Mutating a minibinder against a MerR family regulator

The binder covered a mostly helical surface of a MerR family transcriptional regulator from Actinomycetes, where a nonpolar patch lay among several arginines and beside a short loop carrying an aspartate. All structures and outcomes described here were computed, not measured.

Target sequence: MSDTWVPVGDVADRFDLSVSTLHYWERRGLVTPHRRAGRRYYDAEHLYRIALIRLWRDTGLMSLEEIAAVLAGRTATHTWRDTVTSRIAALEAQTERLDTARGYLRYMLECTRDNPAADCLQFREEVRVPAPKGSPSRPGPGPASPPAIGSRGGTSDHPRRGVEEVPPSAGRGPV

Starting 65-residue minibinder: NDDDDDDLTEEAHEAADARYRRRRRRRRGPGALSKWEKFQAAVLEIFRQGKSFSAIREAFEELFL

Each design added mutations to the incumbent, the best binder so far, and was compared with it.

The first design was R24E+F39W+F64V. Binder R24, in helix 1, had formed salt bridges with target D13 and D16; F39, in helix 2, had touched target A51; and F64, in helix 3, had rested against target R14 and F15. When these mutations were introduced, predicted binding was greatly weakened. E24 held no steady contact, W39 added target L55, and V64 lost the phenylalanine's packing, touching target L47 instead. Charge reversal and the missing ring probably both contributed.

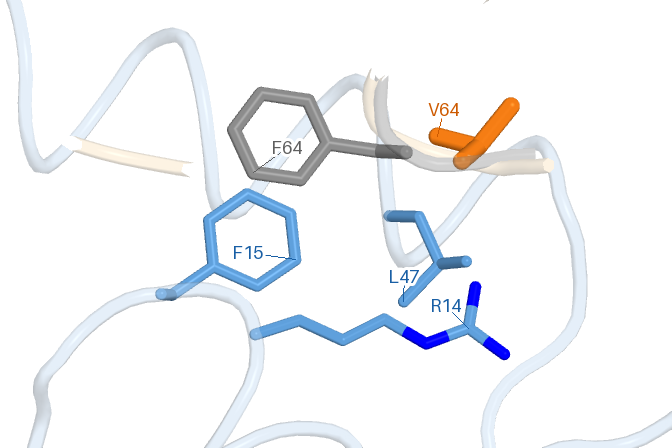
F64V beside target R14, F15 and L47, with the old side chain gray, the new one orange and target residues blue. Each close-up shows one of several predicted models, with close polar atoms joined by dashes; the text counts only contacts that most of the models share.

In E10D+R21Q+W36Y, binder E10 had contacted target L64, R21 had sat near target R54 and R57, and W36, in helix 2, had covered target F15, A51, R54 and L55. The verdict was improved predicted binding, and this became the incumbent. D10 gained a hydrogen bond to target Y24 and a salt bridge to target R28. Q21 hydrogen-bonded to target R54, and Y36 to the backbone of target R54 and L55. New polar bonds and less repulsion between arginines were plausible reasons.

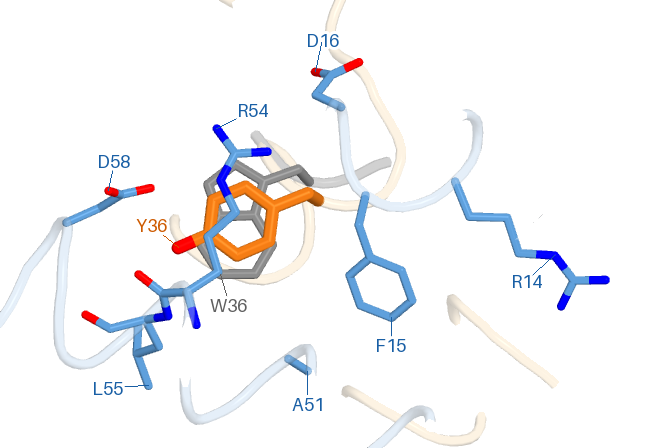
W36Y among target F15, A51, R54, L55 and D58.

Next came D4L+Y20T+Q21M+F39I. Binder D4 had no steady partner, Y20 had lain along target loop residues D16, L17 and S18, Q21 had bonded to target R54, and F39 had touched target A51 and L55. The combination hurt predicted binding badly. No reliable complex emerged, so lost aromatic packing was only a possible explanation.

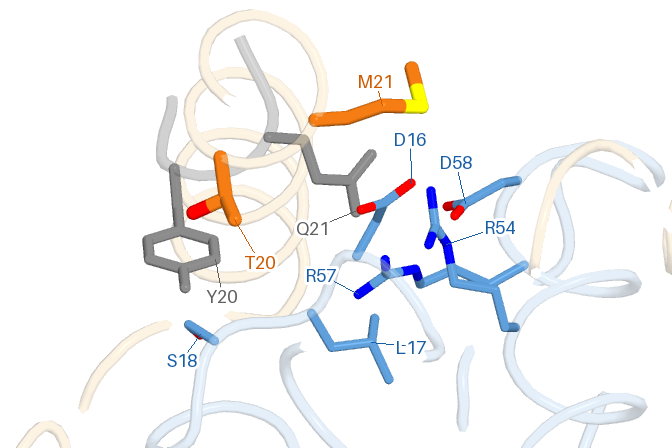
Q21M and Y20T near target D16, L17, S18 and R54.

D4P+E37Q+F64I changed the free D4, E37 near the like-charged target D16, and F64 on target R14 and F15. With these in the incumbent, modelled binding weakened. I64 kept target F15 and a bond to the target R14 backbone but stopped packing against that arginine, suggesting that isoleucine filled the site less well. Binder Q21 also lost its hydrogen bond.

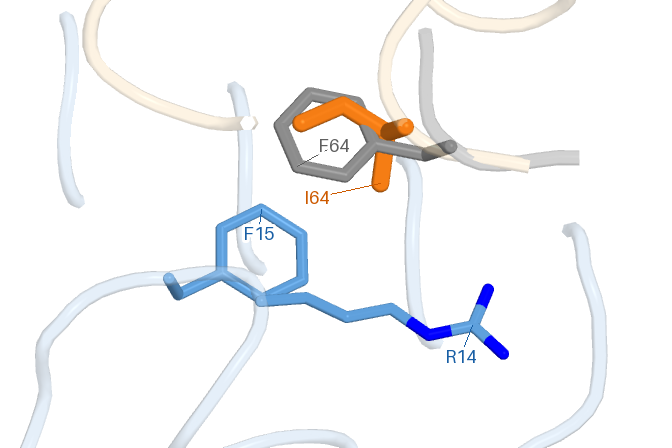
F64I beside target R14 and F15.

In T9M+H13W+Y20Q+R28H, binder T9 had grazed target Y24, H13 had leaned on it, Y20 had covered the target loop, and binder R28 had paired with target D16. The computed verdict was reduced binding. M9 and W13 both packed against target Y24, but Q20 made only a bond to the target L17 backbone, and H28 lost the salt bridge. The added packing apparently could not offset losses along the loop.

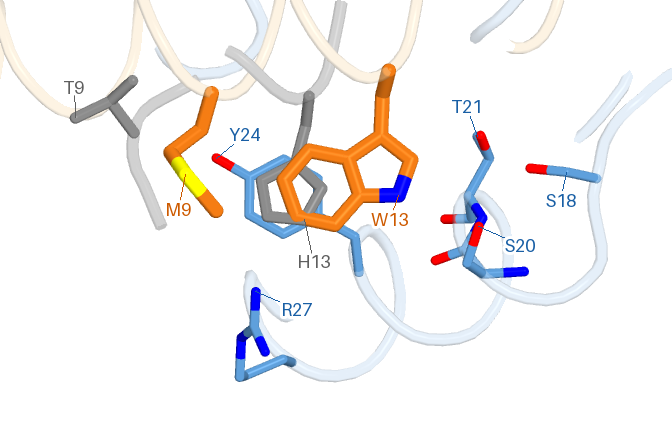
H13W and T9M near target S20, T21 and Y24.

D10E+D17A+A32V+K35P altered D10, which had contacted target Y24, R28 and L64, and D17, which had bonded to target T21 and R57. Binder A32 had been free, and K35 had brushed target R14. The set made essentially no difference to predicted binding, and the incumbent stayed. E10 kept its salt bridge, A17 gave up the aspartate's bonds, and binder Y36 gained hydrogen bonds to target D58 and the target R14 backbone. Gains and losses may have cancelled.

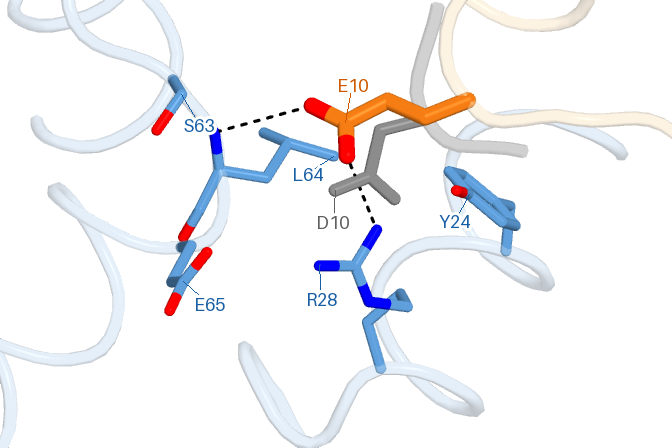
D10E near target Y24, R28 and L64.

In L8E+R24H+F39W+F60R, binder L8 had skimmed target Y24, R24 had paired with target D13 and D16, and F39 and F60 together had covered target L47, Y48, A51 and L55. Once these were introduced, predicted binding fell sharply. The binder could not be placed with confidence; a charge on the nonpolar patch and the removal of R24 were likely liabilities.

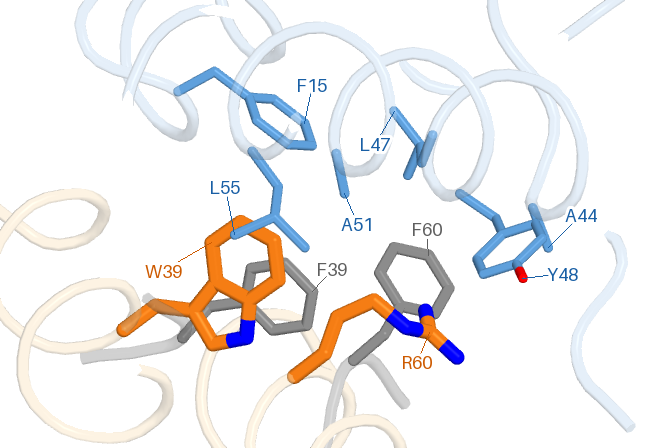
F60R and F39W near target L47, Y48, A51 and L55.

H13I+D17E+L65F replaced H13 on target Y24, D17 between target T21 and R57, and the terminal L65 on target A44. The verdict was lower predicted affinity. I13 added target T21, E17 bonded to target S18 and T21 but lost the salt bridge, and F65 added target S2 and L47. The binder shifted and Q21 lost its hydrogen bond, so the extra contacts may have cost overall fit.

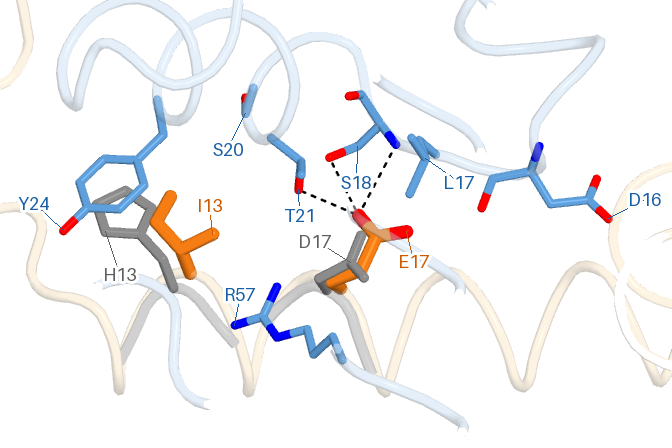
D17E and H13I near target S18, T21, Y24 and R57.

In D7G+D17A+Q40R, binder D7 had lacked a steady contact, D17 had bonded to target T21 and R57, and Q40, in helix 2, to target T59. These mutations helped predicted binding and were carried forward. G7 stayed free, A17 only grazed the aspartate's partners, and R40 kept the hydrogen bond. Elsewhere, D10 packed against target Y24, Q21 against target R54, and Y36 bonded to target D58. Neighbors may have settled more closely, but the mutated residues' own contacts did not explain the gain.

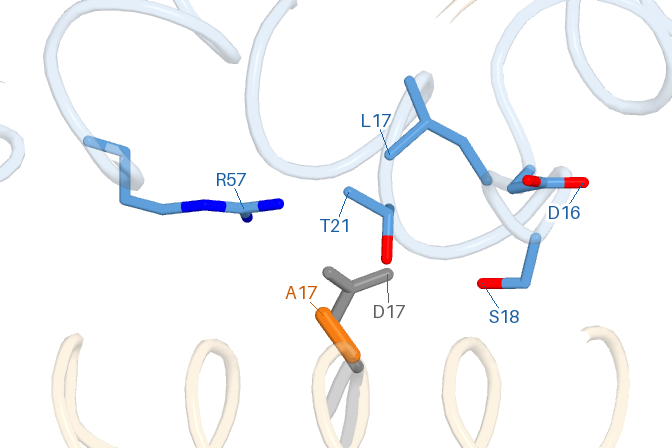
D17A near target S18, T21 and R57.

S34Y+V43L+F64T changed the loop residue S34, bonded to target D16, along with V43 on target L55 and F64 on target R14 and F15. When they entered the incumbent, modelled binding was much weaker. No trustworthy arrangement resulted; crowding by larger side chains or loss of the F64 ring could have been responsible.

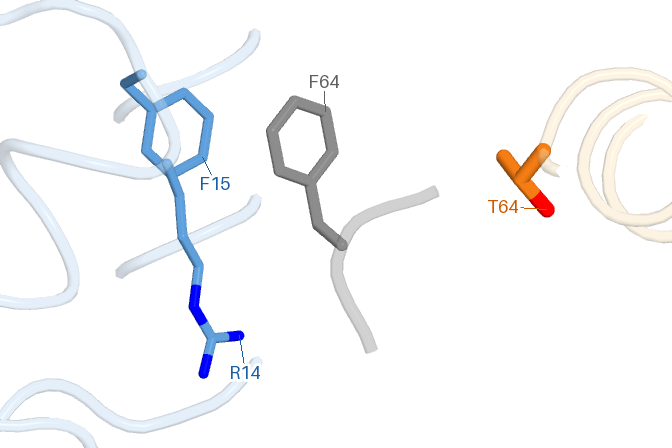
F64T laid onto the earlier design's pose, beside target R14 and F15.

In Y36I+I56F+F60A, binder Y36 had packed and hydrogen-bonded at target R54, L55 and D58, I56 had just reached target Y48, and F60 had covered target L47, Y48 and A51. The verdict was greatly reduced predicted binding. I36 retained only packing with target R54, and A60 only with target Y48. F56 spread over target Y48, L52 and L55, seemingly too little to replace both lost rings.

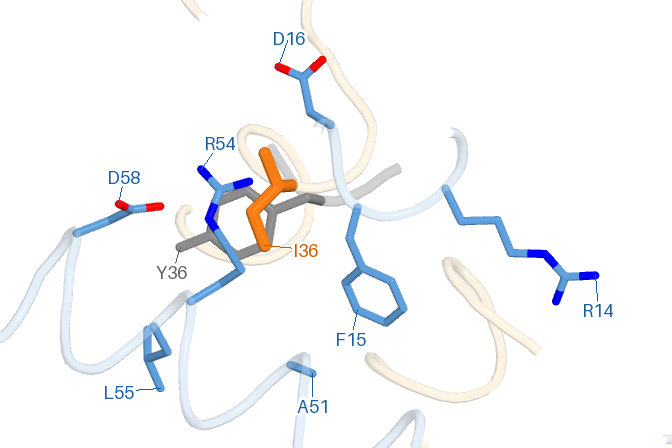
Y36I among target F15, R54, L55 and D58.

T9S+A18E+R27A+K35P involved peripheral positions: binder T9 had grazed target Y24, binder A18 and R27 had no steady partners, and K35 had sat near the positive target R14. The set helped computed binding and gave the new incumbent. E18 formed a salt bridge with target R57, P35 only brushed target R14, and Y36 gained a backbone bond to that arginine and packing with target F15. Better charge matching was a likely reason, though K35P had also appeared in a neutral design.

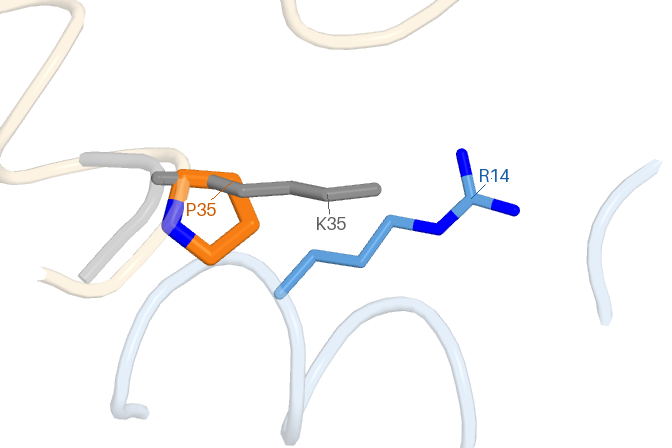
K35P beside target R14.

In H13F+P35Y+Y36L, binder H13 had rested on target Y24, P35 had skimmed target R14, and Y36 had bonded to target R14, R54, L55 and D58. With these introduced, predicted binding dropped steeply. F13 added target T21 and Y35 made little contact. L36 still touched target F15 and R54 but lost the tyrosine's hydrogen bonds, probably the main cost.

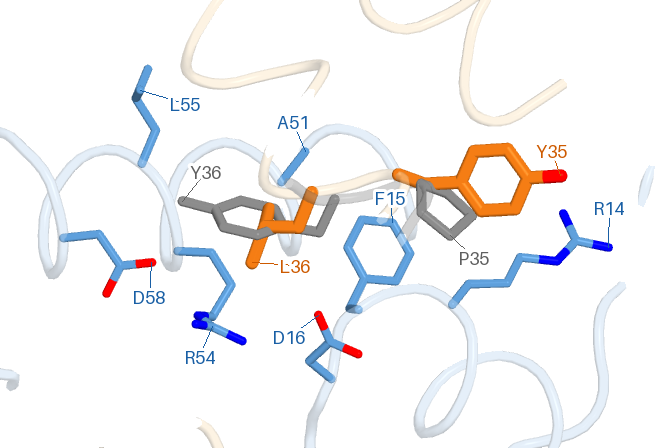
Y36L and P35Y near target R14, F15, R54 and D58.

D10W+Y20W+Q21E replaced D10, bonded to target Y24 and R28, Y20 on the target loop, and Q21, bonded to target R54. The computed verdict was much poorer binding. W10 traded polar bonds for packing, while W20 kept the loop contacts. E21 paired with target R54 and R57, but binder E18 lost its own salt bridge, suggesting that the acids competed.

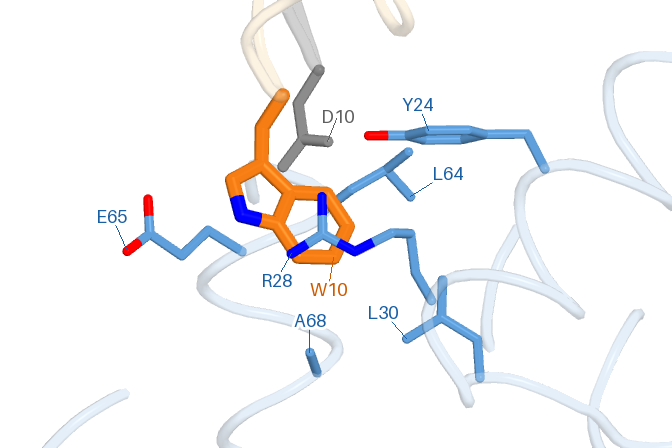
D10W among target Y24, R28, L64 and E65.

In S34F+R40Q+R57T, binder S34 had bonded to target D16, R40 to target T59, and binder R57 had paired with target E45 while lying against target Y48. The combination severely hurt predicted binding, leaving no dependable complex to inspect. Glutamine had been tolerated at position 40 earlier, so the other mutations were the likelier causes.

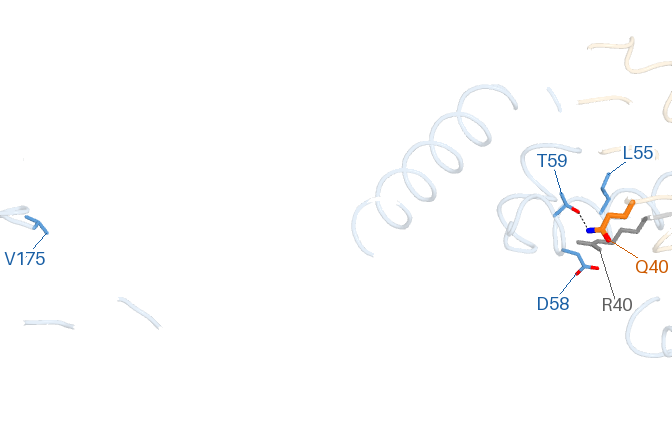
R40Q near target L55, D58 and T59.

D6L+Y20E+R24Y+F39Y changed D6, which had grazed target R27, Y20 on the target loop, R24 at target D13 and D16, and F39 on target A51 and L55. When these were introduced, expected binding weakened greatly. L6 was free, E20 contacted only target S18 and S20, the new tyrosine at 24 bonded to target D13 without salt bridges, and Y39 lost target L55. Less loop coverage and poorer charge pairing probably contributed.

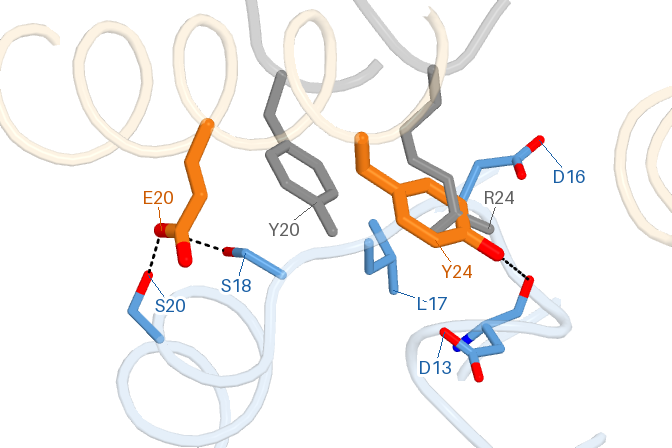
R24Y and Y20E near target D13, D16, S18 and S20.

In D10E+Y20H+Y36W+R40L, binder D10 had bonded to target Y24 and R28, Y20 had covered the target loop, Y36 had bonded around target R54, and R40 to target T59. The verdict was far weaker predicted binding. E10 kept only target L64, H20 contacted less of the loop, W36 packed without hydrogen bonds, and L40 hardly reached the target. The widespread loss of polar bonds was the probable cause.

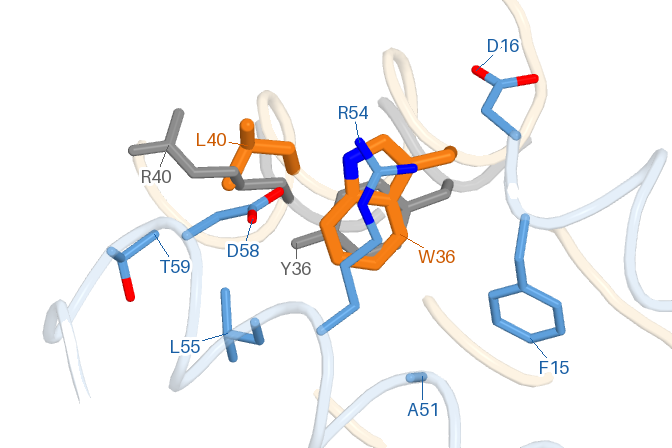
Y36W and R40L near target F15, R54, L55 and T59.

The best design combined E10D+R21Q+W36Y, D7G+D17A+Q40R and T9S+A18E+R27A+K35P, and was predicted to bind far better than the start, with a confidently modelled interface.

Final sequence: NDDDDDGLSDEAHEAAAERYQRRRRRARGPGALSPYEKFRAAVLEIFRQGKSFSAIREAFEELFL

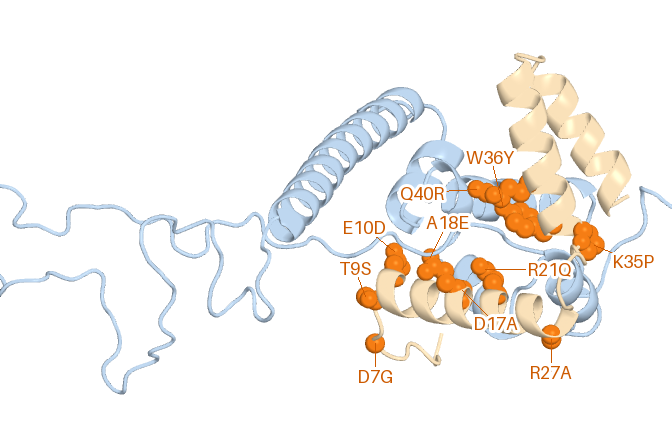
The whole final complex, with the target pale blue, the binder pale orange and side chains that differ from the start as orange spheres.

Because mutations always came in groups, preferences at single positions remained inferences. On the nonpolar patch of target F15, L47, Y48, A51 and L55, the predictions favored phenylalanines at binder positions 39, 60 and 64, supported by V43, and a tyrosine at 36 that could both pack and hydrogen-bond. Around the target loop and its nearby aspartates, they favored binder Y20 for packing, a small polar S34, and arginines at 24 and 28. Facing target R28, R57 and R54, they favored binder D10, E18 and a neutral Q21, respectively, while binder R40 and R57 met target T59 and E45. Binder position 17 needed no more than alanine. The predictions disfavored designs that removed the central aromatic rings, set like charges together, or exchanged hydrogen bonds and salt bridges for bulk.